# Side-chain preferences of a minibinder for an XRE-family transcriptional regulator

The binder covers a surface of helices and loops on a bacterial XRE-family transcriptional regulator, where aliphatic and aromatic side chains lie among glycines and polar residues.

Target sequence: MNGHNEITIEEGGANVYADLGYTDAAEMQRKSQLAGEIARAIKARRLTQEDAATLLGIDQSKVSRITRGQFRGVSEAKLLELVARLGHDVKIVVGPVRRRAGKIELQFA

Starting sequence of the 91-residue minibinder: SRVLRRLEAIYVLLEALRPYMEGNPEWRRLYRMARELIEEAKRGITPEVIRKYRELKRRLRELLKSVKDEGLIEAILAYVAQYIEAHRRAQ

Structure prediction before any mutation:
Amino acid sequence: MNGHNEITIEEGGANVYADLGYTDAAEMQRKSQLAGEIARAIKARRLTQEDAATLLGIDQSKVSRITRGQFRGVSEAKLLELVARLGHDVKIVVGPVRRRAGKIELQFA
Amino acid sequence: SRVLRRLEAIYVLLEALRPYMEGNPEWRRLYRMARELIEEAKRGITPEVIRKYRELKRRLRELLKSVKDEGLIEAILAYVAQYIEAHRRAQ
């Protein structure tokens, strides 16, 4: 059976959660990107975990879990809030309607 | 190609598992299989490459299910996802 519509050699990055059969793969991929930026920003500012917890308004154990990749139980909305507290302006733009299911992507400037 | 990039992601995942699983025979077999399949895929995406890629994914899923430390698996997957994204953006 041939189910493809086109062949792309330089398609975008893999989603490891999708490859492993996670049903929430797209959400997990977006959460991983947000968590990665939170960890990067904490490191770039040389914040201790205690100082990061204060800045972010969450306890130290949650900072540790998020930066170590244990963020499945943290909502995407919460992660966006934390990214904003670290100094990012977050703007959500809903693009034009498509004739196929749209997709949700994060784009860092 | 898409298959090659997915194989490379699997390879990164297997490398990230090394400190915890290098003594595990299945990890060693999957690691070798992934390396060999990447080189095979560079020469062309054939039906045999696709079959091996699907088998590799299936066995990797089973290996990961055998790990009781769910927090460890979550951390490794996040690392892999972030690693791949960082290298994609750097291009």
């Amino acid at each position: 059976m041939n189910g493809h519509n086109e062949i792309t050699i330089e398609e975008g990055g893999a989603n490891v959660y999708a490859d492993l059969g996670y049903t929430d793969a797209a959400e997990m991929q977006r959460k991983s990107q947000l968590a990665g930026e939170i960890a990067r920003a904490i490191k770039a500012r040389r914040l201790t975990q205690e100082d990061a917890a204060t800045l972010l308004g969450i306890d130290q154990s949650k900072v540790s879990r998020i930066t170590r990749g244990q963020f499945r139980g943290v909502s995407e909305a919460k992660l966006l809030e934390l990214v904003a507290r670290l100094g990012h302006d977050v703007k959500i733009v809903v693009g034009p309607v498509r004739r196929r299911a749209g997709k949700i992507e994060l784009q860092f400037a | 190609s898409r298959v090659l990039r997915r194989l490379e992601a699997i390879y990164v995942l297997l490398e990230a598992l090394r400190p915890y699983m290098e003594g595990n025979p299945e990890w060693r077999r999957l690691y070798r299989m992934a390396r060999e399949l990447i080189e095979e895929a560079k020469r062309g995406i054939t039906p045999e490459v696709i079959r091996k890629y699907r088998e590799l994914k299936r066995r990797l899923r089973e290996l990961l299910k055998s790990v009781k430390d769910e927090g460890l698996i979550e951390a490794i997957l996040a690392y892999v996802a972030q690693y791949i994204e960082a290298h994609r953006r750097a291009q």

At the outset, binder helix 4 runs across target Val16, Tyr17, Ser32, Gly36, Gly69 and Phe71. Helix 3 meets target Asp19 and Leu20, while helix 1 lies beside Glu11 and Ala14. All structures are computational predictions, and all outcomes are calculated from their interfaces rather than measured. Each design is built from the current lead and compared with it.

## R5M+L13A

In binder helix 1, Arg5 grazes target Ala14, and Leu13 lightly touches Val16 and Leu20. With R5M+L13A, predicted association is disfavored relative to the starting design, which remains the lead. Neither replacement keeps a steady contact. Losing these peripheral interactions may outweigh gains elsewhere, including a salt bridge from binder Arg89 to target Glu37.

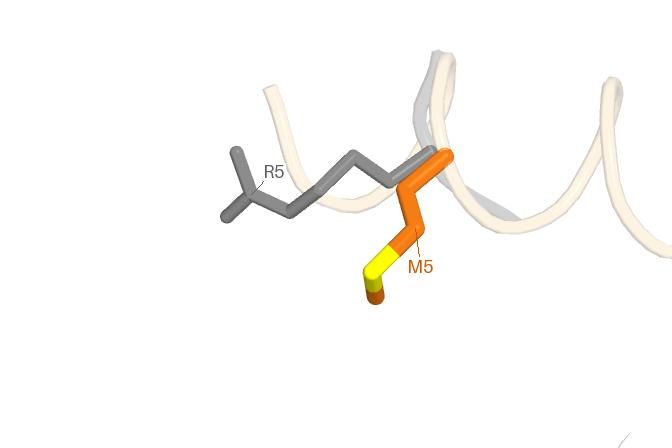
R5M is shown with the old binder superposed on the new pose, the old side chain gray and the new orange; target residues, blue in other close-ups, are too distant to appear. Dashes in these pictures mark polar contacts in a single prediction; the text goes by what most predictions agree on, which may be fewer bonds.

## P25E+A75S

Binder Pro25, in helix 2, has no persistent target contact, while Ala75, in helix 4, skims target Arg68 and Gly69. Checked in silico, P25E+A75S looks like an upgrade and becomes the current lead. Ser75 hydrogen-bonds to the Arg68 backbone and to target Gln70, although binder Glu85 loses its hydrogen bond to target Gln33. Since Glu25 stays off the interface, the added hydroxyl is the likelier contributor, though it is not tested alone.

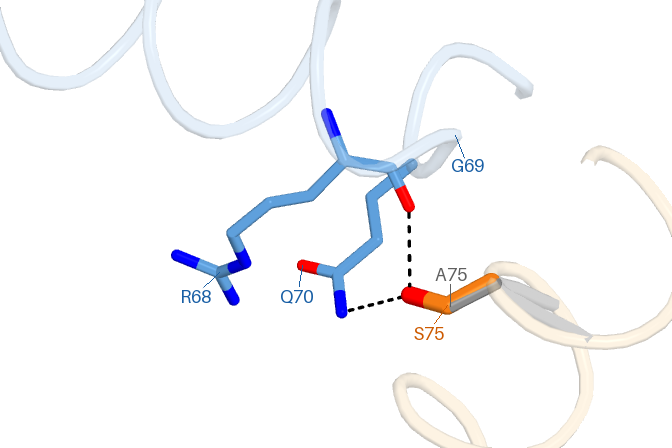
A75S is shown with target Arg68, Gly69 and Gln70.

## L77W+E85W

In helix 4, binder Leu77 nestles against target Tyr17, Leu20 and Tyr22, and Glu85 rests on Gln33. L77W+E85W yields a far looser predicted binder than the current lead. The variant cannot be placed reliably, so its contacts are unknown. One or both indole rings may be too large for this closely fitted face.

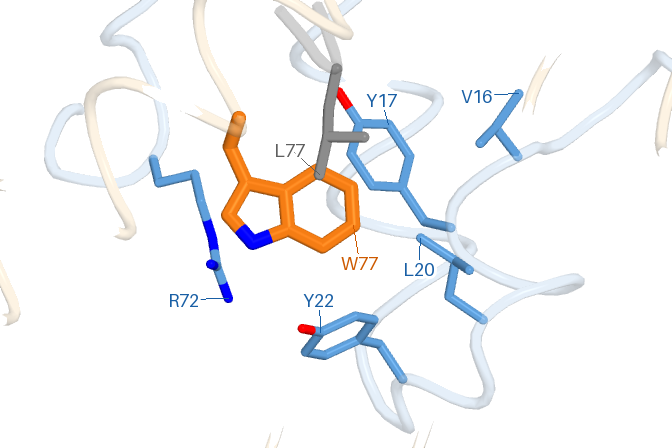
L77W is shown with target Val16, Tyr17, Leu20, Tyr22 and Arg72.

## R2S+R6W

In helix 1, binder Arg2 brushes target Glu11 and Gly12, while Arg6 lies loosely along Gly12 to Ala14 and Asp19. The R2S+R6W variant's affinity is estimated to be lower than the current lead's. Trp6 leans on Asp19, but Ser2 disengages and binder Glu85 leaves target Gln33. Removing positive charge near acidic target residues is a plausible cost.

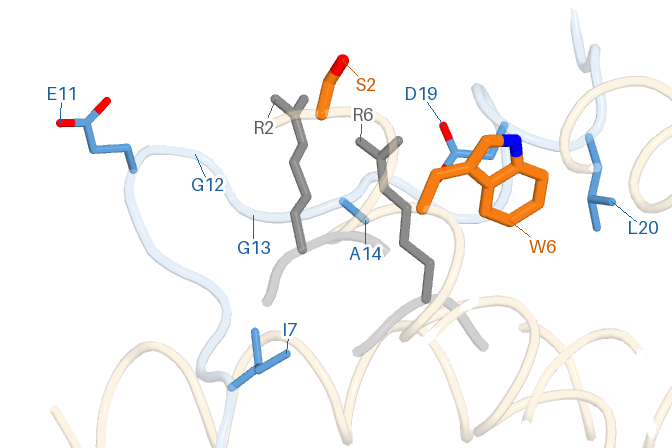
R2S+R6W is shown with target residues including Glu11, Gly12, Ala14 and Asp19.

## A81D+Q82F

Binder Ala81, in helix 4, sits against target Tyr17; its neighbor Gln82 hydrogen-bonds to the target's Ser32 backbone and covers Gly36. With A81D+Q82F, predicted affinity falls far below that of the current lead. No dependable binding arrangement emerges. Burying a carboxylate against an aromatic ring could be costly, as could replacing a hydrogen-bonding amide with a phenyl group.

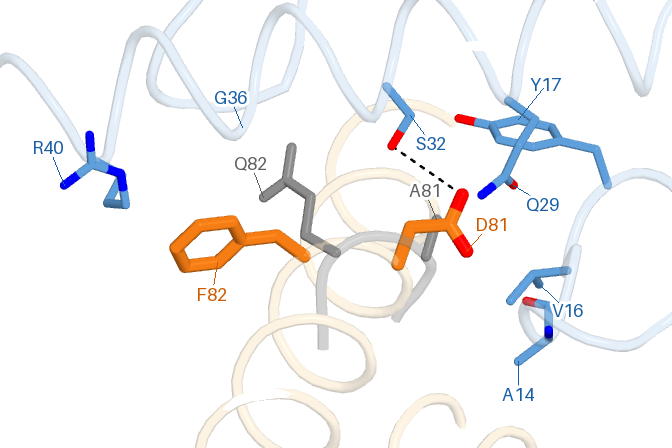
A81D+Q82F is shown with target residues including Tyr17, Ser32 and Gly36.

## A78K+I84V

On helix 4, binder Ala78 fits against target Gly69 and Phe71, whereas Ile84 only just reaches Ala14. For the binder carrying A78K+I84V, modelled association is strongly disfavored relative to the current lead. Its placement is uncertain, but a long, charged lysine in alanine's snug site seems more disruptive than trimming a marginal isoleucine.

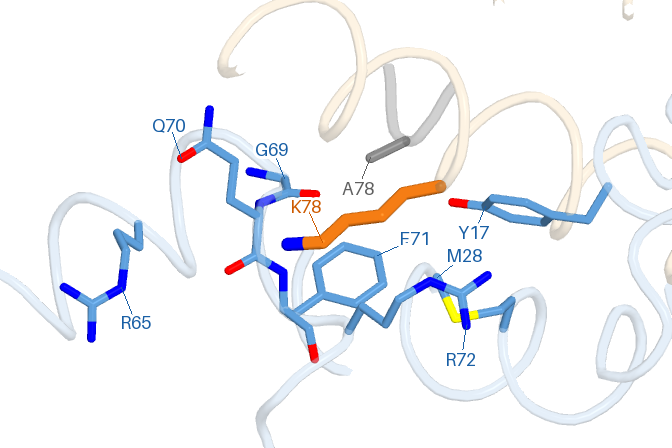
A78K is superposed on the earlier design's pose, with target residues including Tyr17, Gly69 and Phe71.

## A16S+S75A

Binder Ala16, in helix 1, lies off the interface, while Ser75 hydrogen-bonds to target Arg68 and Gln70. In silico, A16S+S75A looks like a downgrade. Ser16 finds no partner, and Ala75 gives up serine's bonds. Binder Gly71 also loses its backbone bond to Gln70, although Glu85 regains its bond to target Gln33. This reversal strengthens the case for the hydroxyl at position 75.

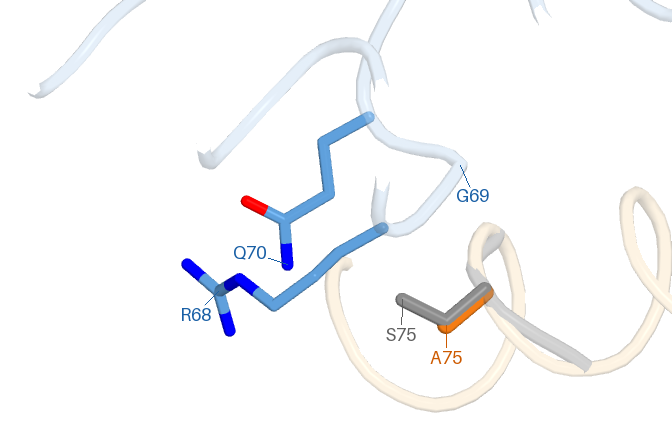
S75A is shown with target Arg68, Gly69 and Gln70.

## S75D+A78W

Binder Ser75 and Ala78, a helical turn apart, together engage the target from Arg68 to Phe71. S75D+A78W gives a much looser predicted binder than the current lead. Trp78 spreads across target Ser32, Ala35, Gly36, Arg68, Gly69 and Phe71, but the binder shifts, and the hydrogen bonds from its positions 71 and 75 disappear. The larger ring may gain its contacts by displacing helix 4.

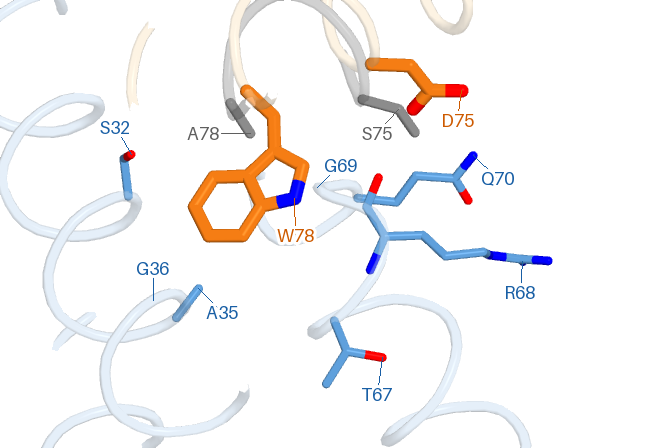
S75D+A78W is shown with target residues including Ser32, Gly36, Arg68 and Gln70.

## K57E+L77A

Binder Lys57, in helix 3, lies against target Asp19, and Leu77 occupies the patch formed by Tyr17, Leu20 and Tyr22. The affinity of K57E+L77A is estimated to be far below the current lead's. Glu57 brings negative charge beside Asp19, Ala77 retains only Tyr17, and binder Leu60 and Arg61 lose their packing against Leu20. Repulsion and lost hydrophobic burial probably both contribute.

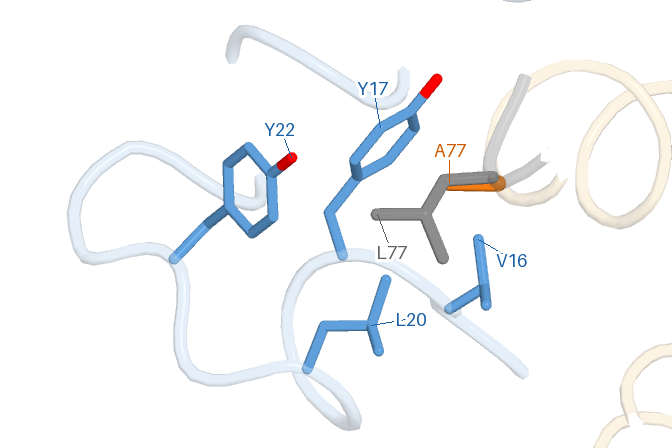
L77A is shown with target Val16, Tyr17, Leu20 and Tyr22.

## I10L+E74D

Binder Ile10, in helix 1, makes no lasting contact, while Glu74, in helix 4, grazes target Gly69, Gln70 and Arg72. With I10L+E74D, computed affinity increases, and this design becomes the current lead. Asp74 forms a salt bridge with Arg72 and Leu10 just reaches target Asp19, although binder Leu60 eases off target Leu20. The shorter acid may position its carboxylate better, but the changes are not tested separately.

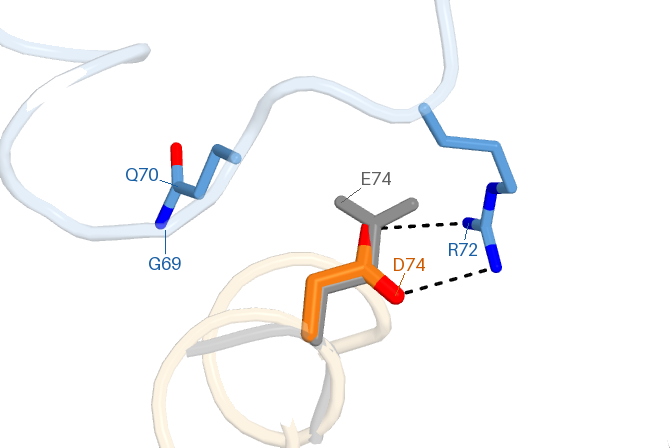
E74D is shown with target Gly69, Gln70 and Arg72.

## G71A+D74T

Early in helix 4, the backbone of binder Gly71 hydrogen-bonds to target Gln70, and Asp74 pairs with Arg72. For G71A+D74T, predicted association is heavily disfavored relative to the current lead. Both interactions give way to glancing contacts. Threonine lacks the charge for a salt bridge, and alanine's methyl may hinder the backbone's close approach.

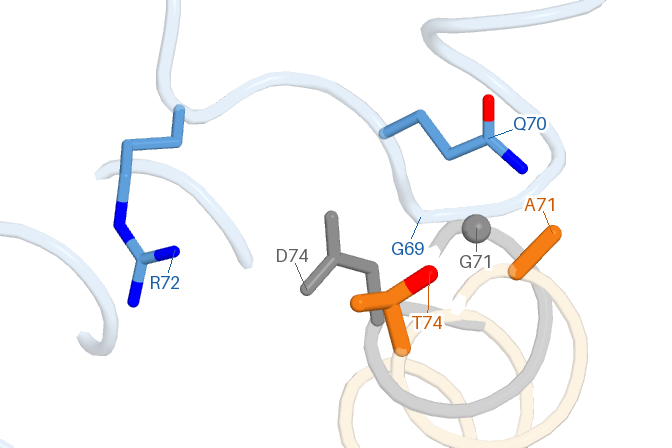
G71A+D74T is shown with target Gly69, Gln70 and Arg72.

## L60F+G71T

Binder Leu60, in helix 3, lightly touches target Leu20, while Gly71 bonds to Gln70. Assessed computationally, L60F+G71T looks like a severe downgrade. Phe60 remains marginal, and Thr71 rests against Gln70 without the backbone hydrogen bond. As with alanine, the loss suggests that position 71 is best left without a side chain.

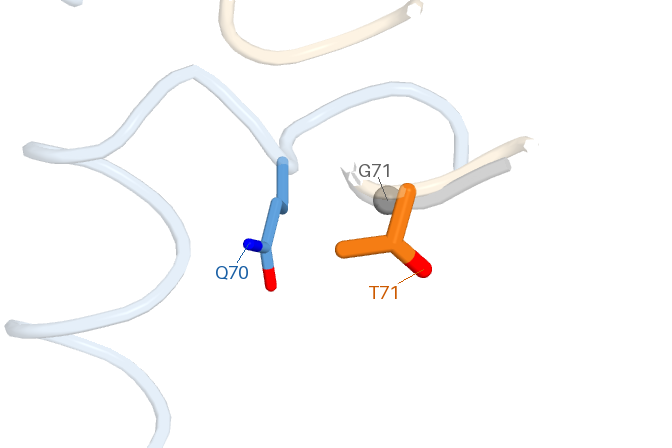
G71T is shown with target Gln70.

## I50V+Y53F

In helix 3, binder Ile50 has no regular target partner, and Tyr53 hydrogen-bonds to target Asp19. I50V+Y53F produces a tighter predicted binder and becomes the current lead. Val50 remains uninvolved and Phe53 merely brushes Asp19. However, binder Lys57 now forms a salt bridge with Asp19, Arg6 settles against it, and Leu60 returns to target Leu20. Removing the hydroxyl may free the aspartate for charged partners.

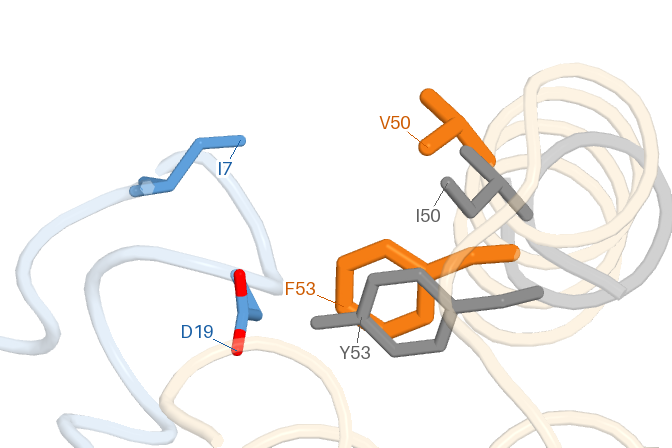
I50V+Y53F is shown with target Ile7 and Asp19.

## S75V+R89K

Binder Ser75 bonds to target Arg68 and Gln70; Arg89, late in helix 4, rests on target Phe108 near the like-charged Arg40. The S75V+R89K variant's affinity is estimated to be lower than the current lead's. Val75 contacts Gln70, but the hydrogen bonds from binder positions 71 and 75 vanish, and Lys89 scarcely reaches Phe108. The missing hydroxyl is again a likely factor.

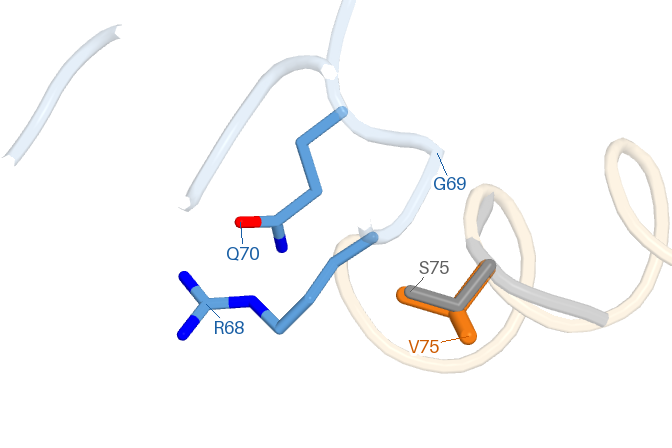
S75V is shown with target Arg68, Gly69 and Gln70.

## R2K+L64A

Binder Arg2 now lies against target Ile9, and Leu64, in helix 3, against Leu20. With R2K+L64A, predicted affinity roughly matches that of the current lead, which is retained. Lys2 loses contact and Ala64 only grazes Leu20, while binder Arg6 and Leu60 also lose packing. Binder Leu77 gains target Val16, but the contacts do not fully explain this tolerance.

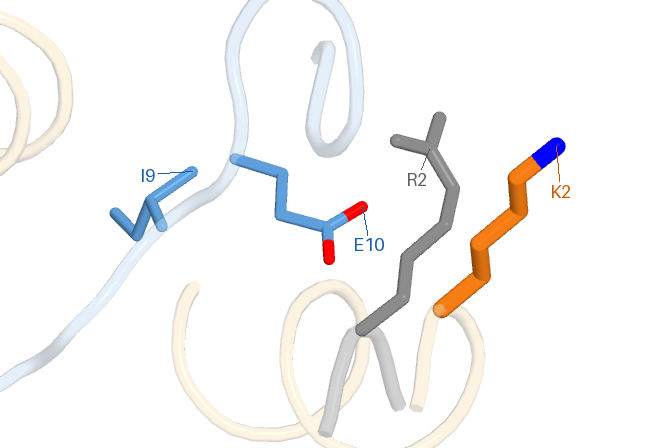
R2K is shown with target Ile9 and Glu10.

## S75A+A81N

In helix 4, binder Ser75 hydrogen-bonds to target Arg68 and Gln70, and Ala81 abuts Tyr17. For S75A+A81N, computed association is strongly disfavored relative to the current lead. Asn81 keeps Tyr17 and bonds to the target's Val16 backbone, but Ala75 forfeits serine's bonds and binder Glu85 leaves target Gln33. The drop exceeds that of A16S+S75A, suggesting crowding at position 81, although those designs have different parents.

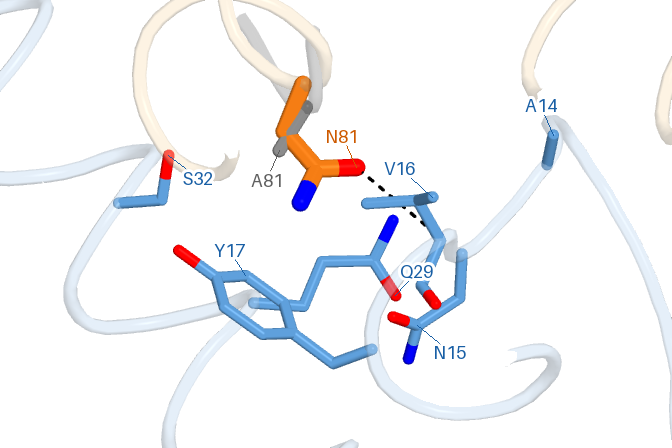
A81N is shown with target residues including Val16, Tyr17 and Ser32.

## I10L+P25E+I50V+Y53F+E74D+A75S

The best design overall carries these six changes. Its interface is modelled with confidence, and it is predicted to bind far better than the starting design.

Final sequence: SRVLRRLEALYVLLEALRPYMEGNEEWRRLYRMARELIEEAKRGITPEVVRKFRELKRRLRELLKSVKDEGLIDSILAYVAQYIEAHRRAQ

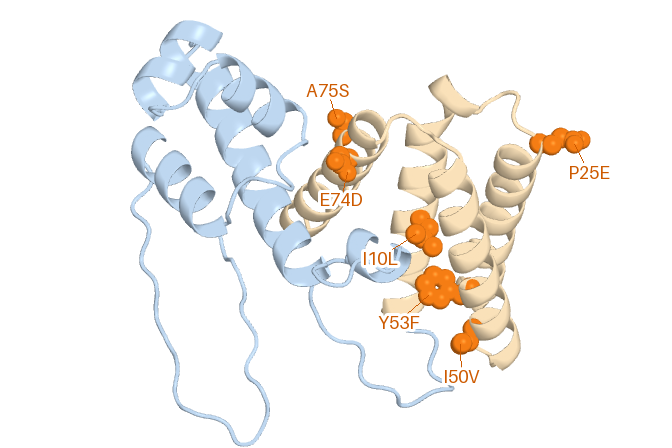
The final complex is shown with the target pale blue, the binder pale orange and the changed side chains as orange spheres.

The predictions favor a closely fitted helix 4, with leucine at binder position 77 against target Tyr17, Leu20 and Tyr22, flanked by small alanines at 78 and 81. Around these, binder Gly71 and Ser75 hydrogen-bond to the target's Arg68 to Gln70 segment, Asp74 pairs with Arg72, and Gln82 reaches the Ser32 backbone. On helices 1 and 3, the favored arrangement places basic residues at 6 and 57 and phenylalanine at 53 beside target Asp19, with aliphatic side chains around Leu20; position 64 appears tolerant of shortening.

Because the changes come in pairs, these individual preferences remain inferences. The predictions argue against bulk or charge at binder positions 78 and 81, a much larger or smaller residue at 77, a side chain at 71, an acid at 57, and loss of the hydroxyl at 75 or the carboxylate at 74.